Designing a minibinder against an ArsR-type helix-turn-helix protein

The surface covered by this binder is mostly helical: a stretch near the target's C-terminus and a neighbouring patch from the middle of its chain. The target is an HTH arsR-type domain-containing protein from Pseudomonadota, possibly one domain of it, and the binder has 94 residues. Nothing here is measured in a laboratory; both the structures and the effects of substitutions are computed.

Target sequence: MATKKPTPSAAKAKPVAKKSAAVKKPAAKKTPAKSVKASPNDAQKGSDLDEMFDLAAETFRVMSAPMRLKIINCLCTEEKNVGQLLEEIDTTQPNMSQHLNTLFKSKILGRRREGVQIYYRIINERVVTLCRAVCTQIAIDSDIAHE

Starting binder: MSRREEKRELFSEIEEFDFTDVEEELRQMDEEELEEFMRAINRAYEELVEAIREYASPRYREFFIRQAKSRRNEAIRLARRIKEELRRARRRRR

Co-folded model of the target and the binder:
Amino acid sequence: MATKKPTPSAAKAKPVAKKSAAVKKPAAKKTPAKSVKASPNDAQKGSDLDEMFDLAAETFRVMSAPMRLKIINCLCTEEKNVGQLLEEIDTTQPNMSQHLNTLFKSKILGRRREGVQIYYRIINERVVTLCRAVCTQIAIDSDIAHE
Amino acid sequence: MSRREEKRELFSEIEEFDFTDVEEELRQMDEEELEEFMRAINRAYEELVEAIREYASPRYREFFIRQAKSRRNEAIRLARRIKEELRRARRRRR
């Protein structure tokens, strides 16, 4: 039986010492701020901005439950049905179903039926980006503090 | 290299494994270049997972691996979509 023999990349090179700063690129060119036609009504623009913040706050409110963050984390790689989610998340089926319904109604998740199973998937990818950014930084900070 | 330096390098690699801004670049590629990009992403993913298993705390390894896998999947899906668009455009030119 063959055993793989990995050679960790860190062992073969440690040149990635700081090139991470090269990450900023001139993506600014894609801000198609096409001010083709801004709304001419200042009162309307102020109301549109308030509505934007209200909608954003609602999204954050839906994301503000640890259980729902766990569900988003589980689904970020692939769709799953309720049974598969219950294998990864310690909770009851009624509680899982309640949170899944909340995420579905808020349009963070979509679903499809396959036979007798219902599979959930993330349809709002920005939610994944937000959860990843916050959770990854927290995990990194915690990993460093506990060494 | 000290353990602390190894962890800092790992976390830098985790943060650099991000393809959010790559779409414009991929749209300039032909089909073979897109296939090579997908192969390169898979290789980088495998190397990153190996480093996570070696240097990250056991407490967070599964979480970091899942995020890396999610980022890889996003890049692969994007490259596949662009490749299919190229195939449809080629069929229309006939």
């Amino acid at each position: 039986m063959a055993t793989k023999k990995p050679t960790p990349s860190a062992a073969k090179a440690k040149p990635v010492a700081k090139k991470s700063a090269a990450v900023k690129k001139p993506a600014a060119k894609k801000t198609p701020a096409k001010s083709v036609k801004a709304s001419p009504n200042d009162a309307q623009k102020g109301s549109d901005l308030d509505e934007m913040f209200d909608l954003a706050a609602e999204t954050f409110r839906v994301m503000s439950a640890p259980m729902r963050l766990k569900i988003i984390n589980c689904l970020c790689t692939e769709e799953k049905n309720v049974g598969q989610l219950l294998e990864e998340i310690d909770t009851t089926q009624p509680n899982m179903s309640q949170h899944l319904n909340t995420l579905f109604k808020s349009k963070i998740l979509g679903r499809r039926r396959e036979g007798v199973q219902i599979y959930y998937r993330i349809i709002n990818e920005r939610v994944v980006t937000l959860c990843r950014a916050v959770c990854t930084q927290i995990a990194i900070d915690s990993d460093i503090a506990h060494e | 290299m000290s353990r602390r330096e190894e962890k800092r390098e790992l976390f830098s690699e985790i943060e650099e494994f991000d393809f959010t801004d790559v779409e414009e670049e991929l749209r300039q590629m032909d089909e073979e270049e897109l296939e090579e990009f997908m192969r390169a992403i898979n290789r980088a993913y495998e190397e990153l997972v190996e480093a996570i298993r070696e240097y990250a705390s056991p407490r967070y390894r599964e979480f970091f691996i899942r995020q890396a896998k999610s980022r890889r999947n996003e890049a692969i899906r994007l490259a596949r979509r662009i490749k299919e668009e190229l195939r449809r455009a080629r069929r229309r030119r006939r």

At the start, binder helices 1 and 4 and the loop before helix 4 make most of the contacts. Each trial is compared with the parent sequence, the best design up to that point.

Trial 1. F11I+E50W in the binder is predicted to weaken binding. In helix 1, Phe11 lies against target Ile140, Asp143 and Ile144, whereas the smaller isoleucine reaches only the two isoleucines. Trp50, in helix 3, adds contacts with target Lys5 and Pro6, and the pose moves. Losing the ring's coverage may be the cost, but the two substitutions cannot be separated.

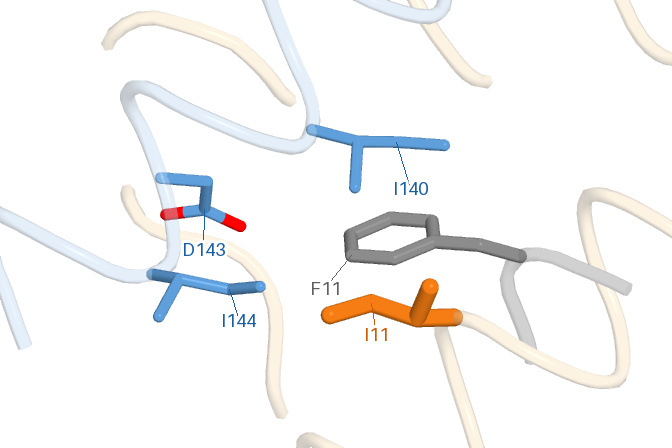
F11I beside target Ile140, Asp143 and Ile144, with the old side chain gray, the new one orange and target residues blue. In every panel, a dashed line is a polar contact in that particular model; some don't hold up in repeat predictions, and the text doesn't count them.

Trial 2. With F11Y+Y60L, the modelled association deteriorates. Tyr11 keeps the phenylalanine's contacts and adds a hydrogen bond to target Asp143. In the loop, Tyr60 rests on target Ala139, Ser142 and Asp143 and hydrogen-bonds to Ser142; leucine, lacking both ring and hydroxyl, loses Ser142 altogether. That loss plausibly contributes, though neither change is tested alone.

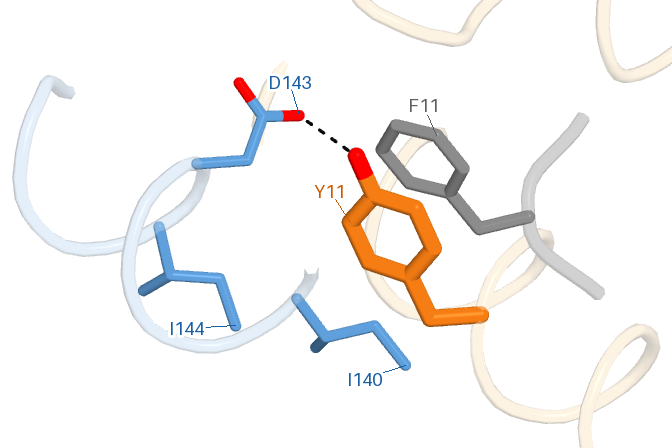
F11Y with target Ile140, Asp143 and Ile144.

Trial 3. Given M29Y, the variant is expected to roughly equal the parent sequence in binding. Neither methionine nor tyrosine at this loop position holds a steady contact with the target, so the new ring presumably has nothing to engage.

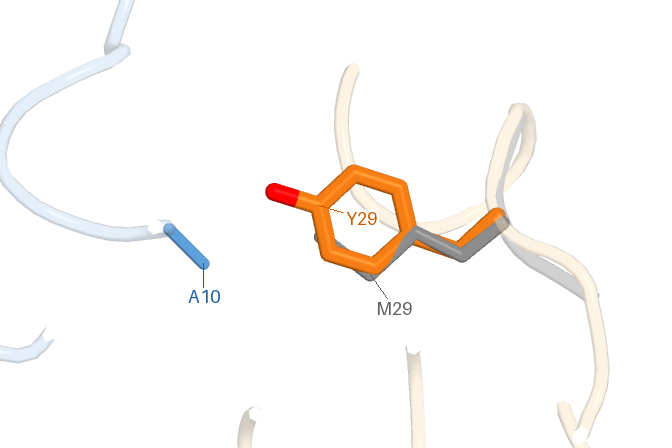
M29Y and target Ala10, with the old binder overlaid on the new pose.

Trial 4. The S70Y variant is a worse predicted binder than the parent sequence. Ser70, in helix 4, hydrogen-bonds to target Arg132 and the backbone of Cys76. Tyrosine touches both and reaches Val128 and Glu125, but makes neither original bond. The binder shifts, and its Glu74 loses a salt bridge to Arg132. This site seems to suit a small polar side chain.

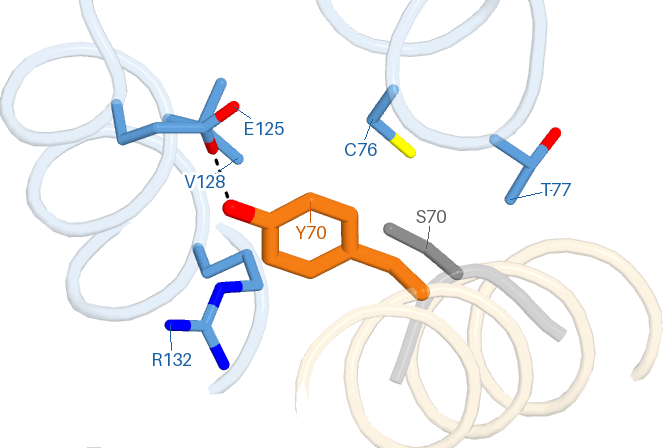
S70Y among target Cys76, Thr77, Glu125, Val128 and Arg132.

Trial 5. K7N+F63H in the binder is predicted to weaken binding greatly. In the parent sequence, Lys7 of helix 1 pairs with target Asp143, and Phe63 of helix 4 sits against target Asn73, Cys135, Thr136 and Ala139. The variant cannot be placed reliably, so its contacts are unknown. Removing the charge, making the ring polar, or both could be responsible.

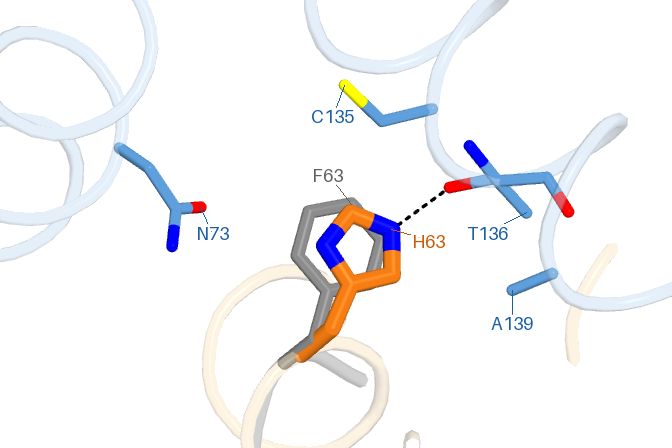
F63H with target Asn73, Cys135, Thr136 and Ala139.

Trial 6. With E16D, the modelled association holds about steady. Glu16, in helix 1, has no lasting target contact, and aspartate only grazes target Ala11 and Lys14. Shortening a peripheral side chain while keeping its charge appears to matter little.

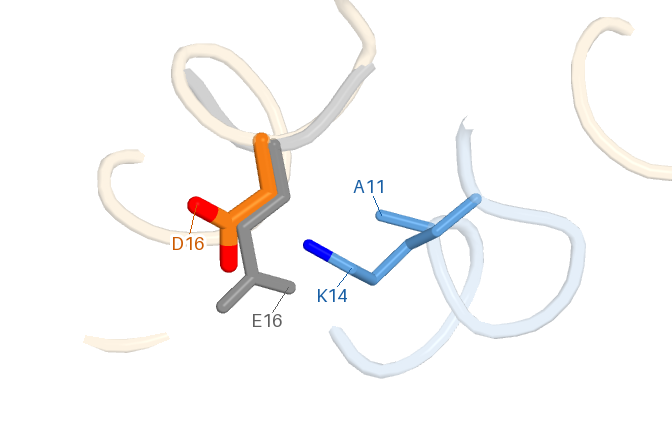
E16D near target Ala11 and Lys14, with the old binder overlaid on the new pose.

Trial 7. Given E33Q+A75L, the variant is expected to surpass the parent sequence in binding. Neither position, in helices 3 and 4 respectively, contacts the target steadily before or after. The pose changes, however, bringing binder Asp18 against target Arg132 and binder Phe19 against Arg132 and Ala133. The benefit may be indirect, through how the helices settle. Both substitutions are carried forward.

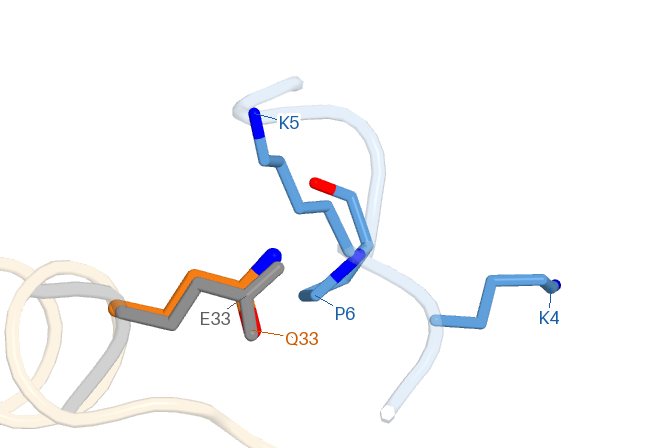
E33Q and target Lys4, Lys5 and Pro6, with the old binder overlaid on the new pose.

Trial 8. The F63L+R66Y variant is a far worse predicted binder than the parent sequence. Where Phe63 sits firmly on target Cys135, Thr136 and Ala139, leucine only brushes the surface. Also in helix 4, Tyr66 replaces arginine's salt bridge to target Glu88 with a hydrogen bond, and binder Tyr60 loses its bond to Ser142. Together with trial 5, this suggests that Phe63 matters, without isolating it.

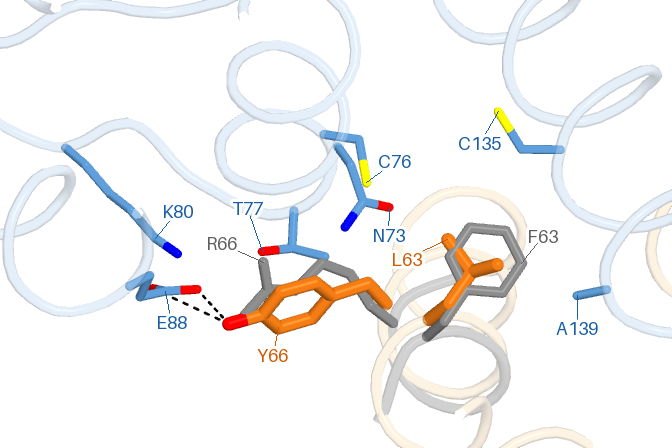
F63L+R66Y with target Asn73, Cys76, Thr77, Lys80, Glu88, Cys135 and Ala139.

Trial 9. E6R+E15L in helix 1 of the binder is predicted to strengthen binding. Position 6 has no steady target contact with either side chain. Position 15 meets target Ile140 both times, but leucine offers that hydrophobic residue a nonpolar partner in place of a carboxylate. This is a plausible explanation, although Arg6 may also contribute. Both join the parent sequence.

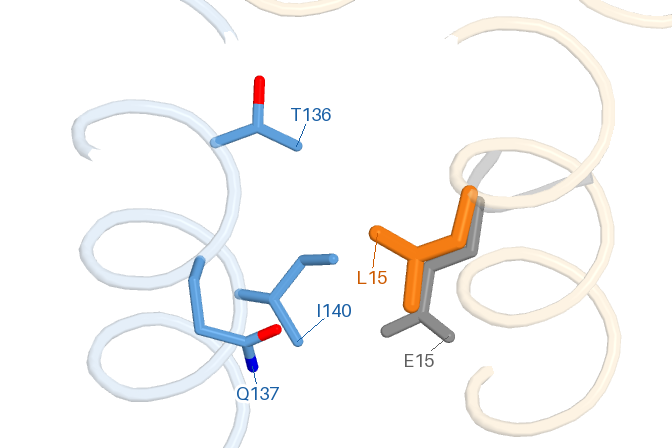
E15L beside target Thr136, Gln137 and Ile140.

Trial 10. With I14L+R71P, the modelled association deteriorates. Position 14, in helix 1, skims target Thr136 either way. Proline removes the positive charge that Arg71 holds near target Arg132, which might seem helpful, but it lacks a backbone amide hydrogen and may distort helix 4. Binder Phe19 loses its hold on Arg132 and Ala133, while Asp18 trades packing against Arg132 for a salt bridge.

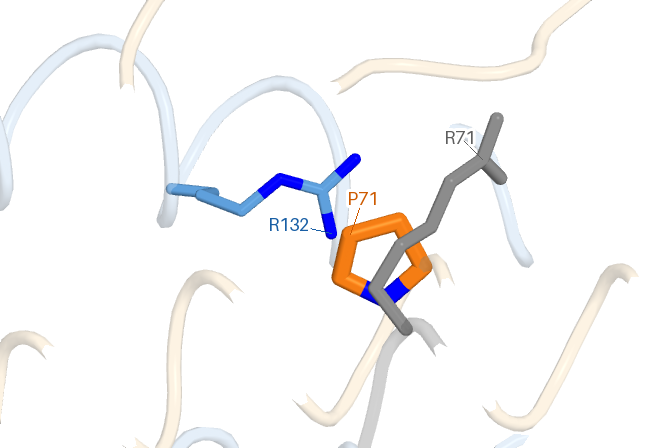
R71P and target Arg132, with the old binder overlaid on the new pose.

Trial 11. Given I14H+R66L, the variant is expected to fall far short of the parent sequence in binding. His14, like isoleucine, makes only glancing contact with target Thr136. Leu66 stays against target Asn73 and Cys76 but cannot pair with Glu88, and binder Gln67 loses its hydrogen bond to Arg132. These contacts do not reveal which substitution costs more.

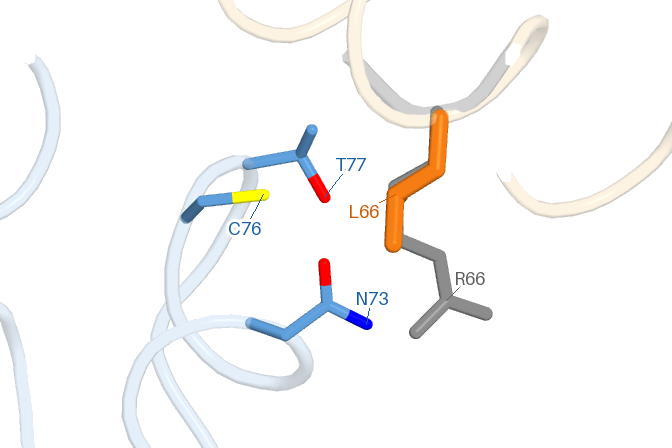
R66L and target Asn73, Cys76 and Thr77, with the old binder overlaid on the new pose.

Trial 12. The R66I+N73A variant is predicted to be about as good a binder as the parent sequence. Ile66 makes only light contacts and no salt bridge to target Glu88, while binder position 73, in helix 4, gives up a faint contact with target Thr77. The Glu88 bridge therefore seems dispensable, which points toward the partner substitutions in trials 8 and 11 without proving them responsible. The parent sequence stays.

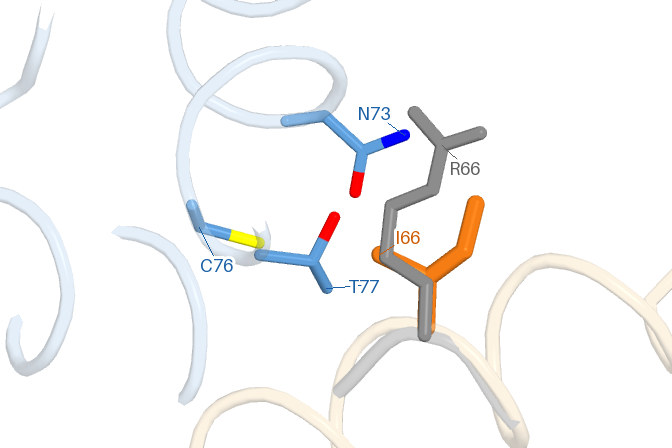
R66I and target Asn73, Cys76 and Thr77, with the old binder overlaid on the new pose.

Trial 13. D18L in helix 1 of the binder is predicted to strengthen binding. Aspartate lies against target Arg132; leucine keeps that contact and extends to Thr136. Arginine has a hydrocarbon stem and threonine a methyl group, so nonpolar packing probably serves better here than an opposite charge. This substitution, tested alone, is carried forward.

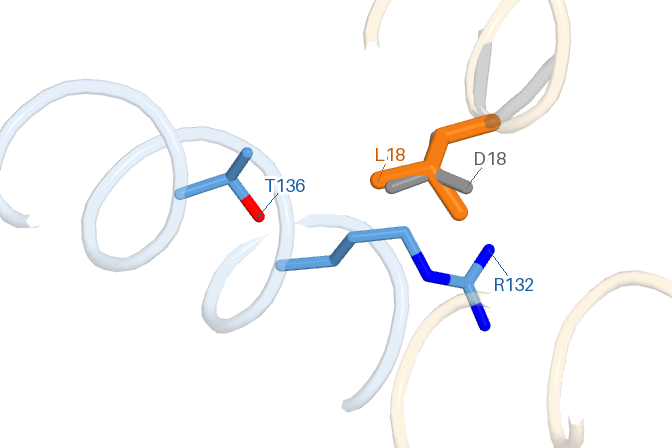
D18L with target Arg132 and Thr136.

Trial 14. With F11R+R71M, the modelled association deteriorates sharply, and no dependable pose emerges. Arg11 would put a charge where phenylalanine covers target Ile140 and Ile144, a likely mismatch. Met71 would remove the like charge near target Arg132, but its own effect is unknown.

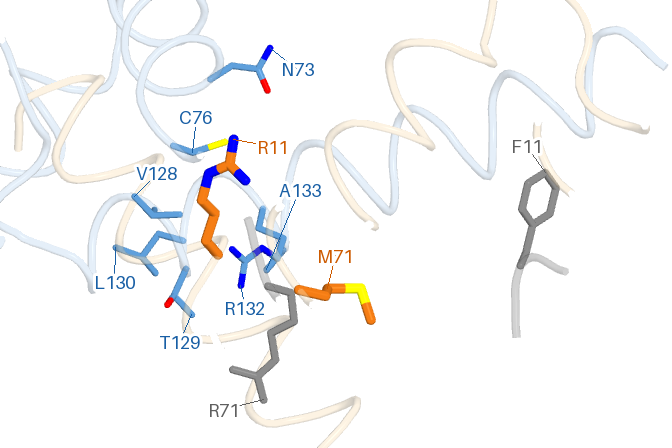
F11R+R71M overlaid on the earlier design's pose, with target Asn73, Cys76, Val128, Thr129, Leu130, Arg132 and Ala133.

Trial 15. Given L18D+Q33E, the variant is expected to fall short of the parent sequence in binding. Both substitutions restore starting residues. Asp18 keeps target Arg132 but loses Thr136, mirroring trial 13, while position 33 still has no steady target contact. The result supports leucine at 18 but cannot establish the role of Gln33.

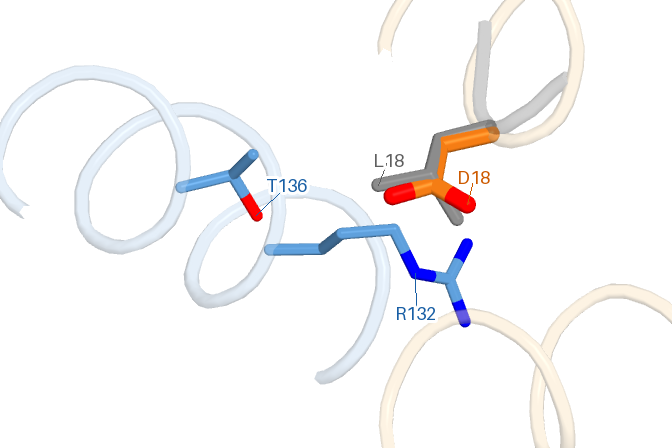
L18D and target Arg132 and Thr136, with the old binder overlaid on the new pose.

Trial 16. The K7I+F11A variant is a worse predicted binder than the parent sequence. Lys7 by now forms salt bridges with target Asp143 and Glu147, and isoleucine loses both. Ala11 reaches only Ile140, no longer Asp143 or Ile144. Helix 1 thus gives up charge pairing and packing together, and either loss may count.

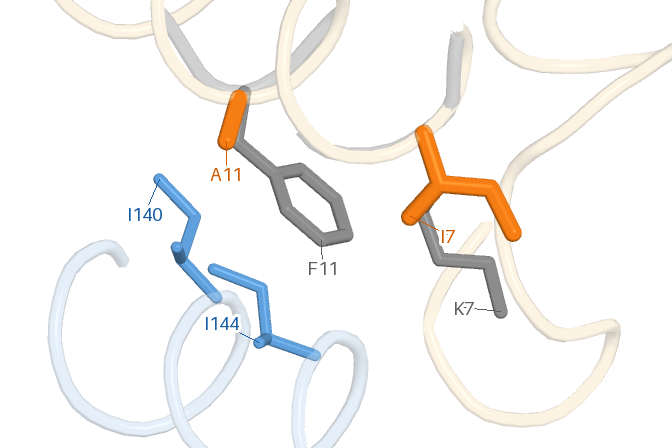
K7I+F11A and target Ile140 and Ile144, with the old binder overlaid on the new pose.

The best design overall comes from trial 13 and carries E6R+E15L+D18L+E33Q+A75L. It is predicted to bind far better than the start, with a confidently modelled interface.

Final binder: MSRRERKRELFSEILEFLFTDVEEELRQMDEEQLEEFMRAINRAYEELVEAIREYASPRYREFFIRQAKSRRNELIRLARRIKEELRRARRRRR

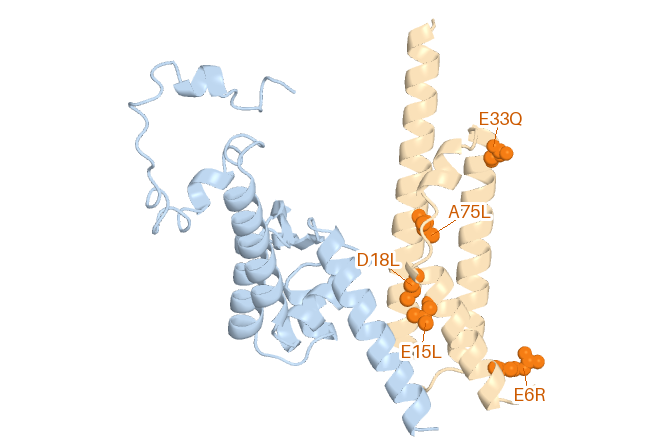
The final complex, with the target pale blue, the binder pale orange and side chains that differ from the start as orange spheres.

The predictions favor nonpolar coverage of the target helix running from Arg132 to Ile144. Binder Leu18 and Phe19 cover its beginning, Leu15 and Phe11 meet Ile140, and Tyr60, Phe63 and Phe64 gather around Ala139. Leucine at 18 has the most direct support. The case for keeping Phe11, Tyr60 and Phe63 rests on paired substitutions, all of them unfavorable.

Around this core, the predictions favor a small hydrogen-bonding residue at binder position 70 and probably a positive charge at 7, facing target Asp143 and Glu147. Binder Gln67 and Glu74 give Arg132 polar partners, though neither is varied. Positions 16 and 29 appear tolerant, and 66 can accept isoleucine, at least alongside N73A. Best avoided are a bulky ring at 70, aspartate at 18 and, less certainly, a small or charged residue at 11, histidine at 14 and proline at 71.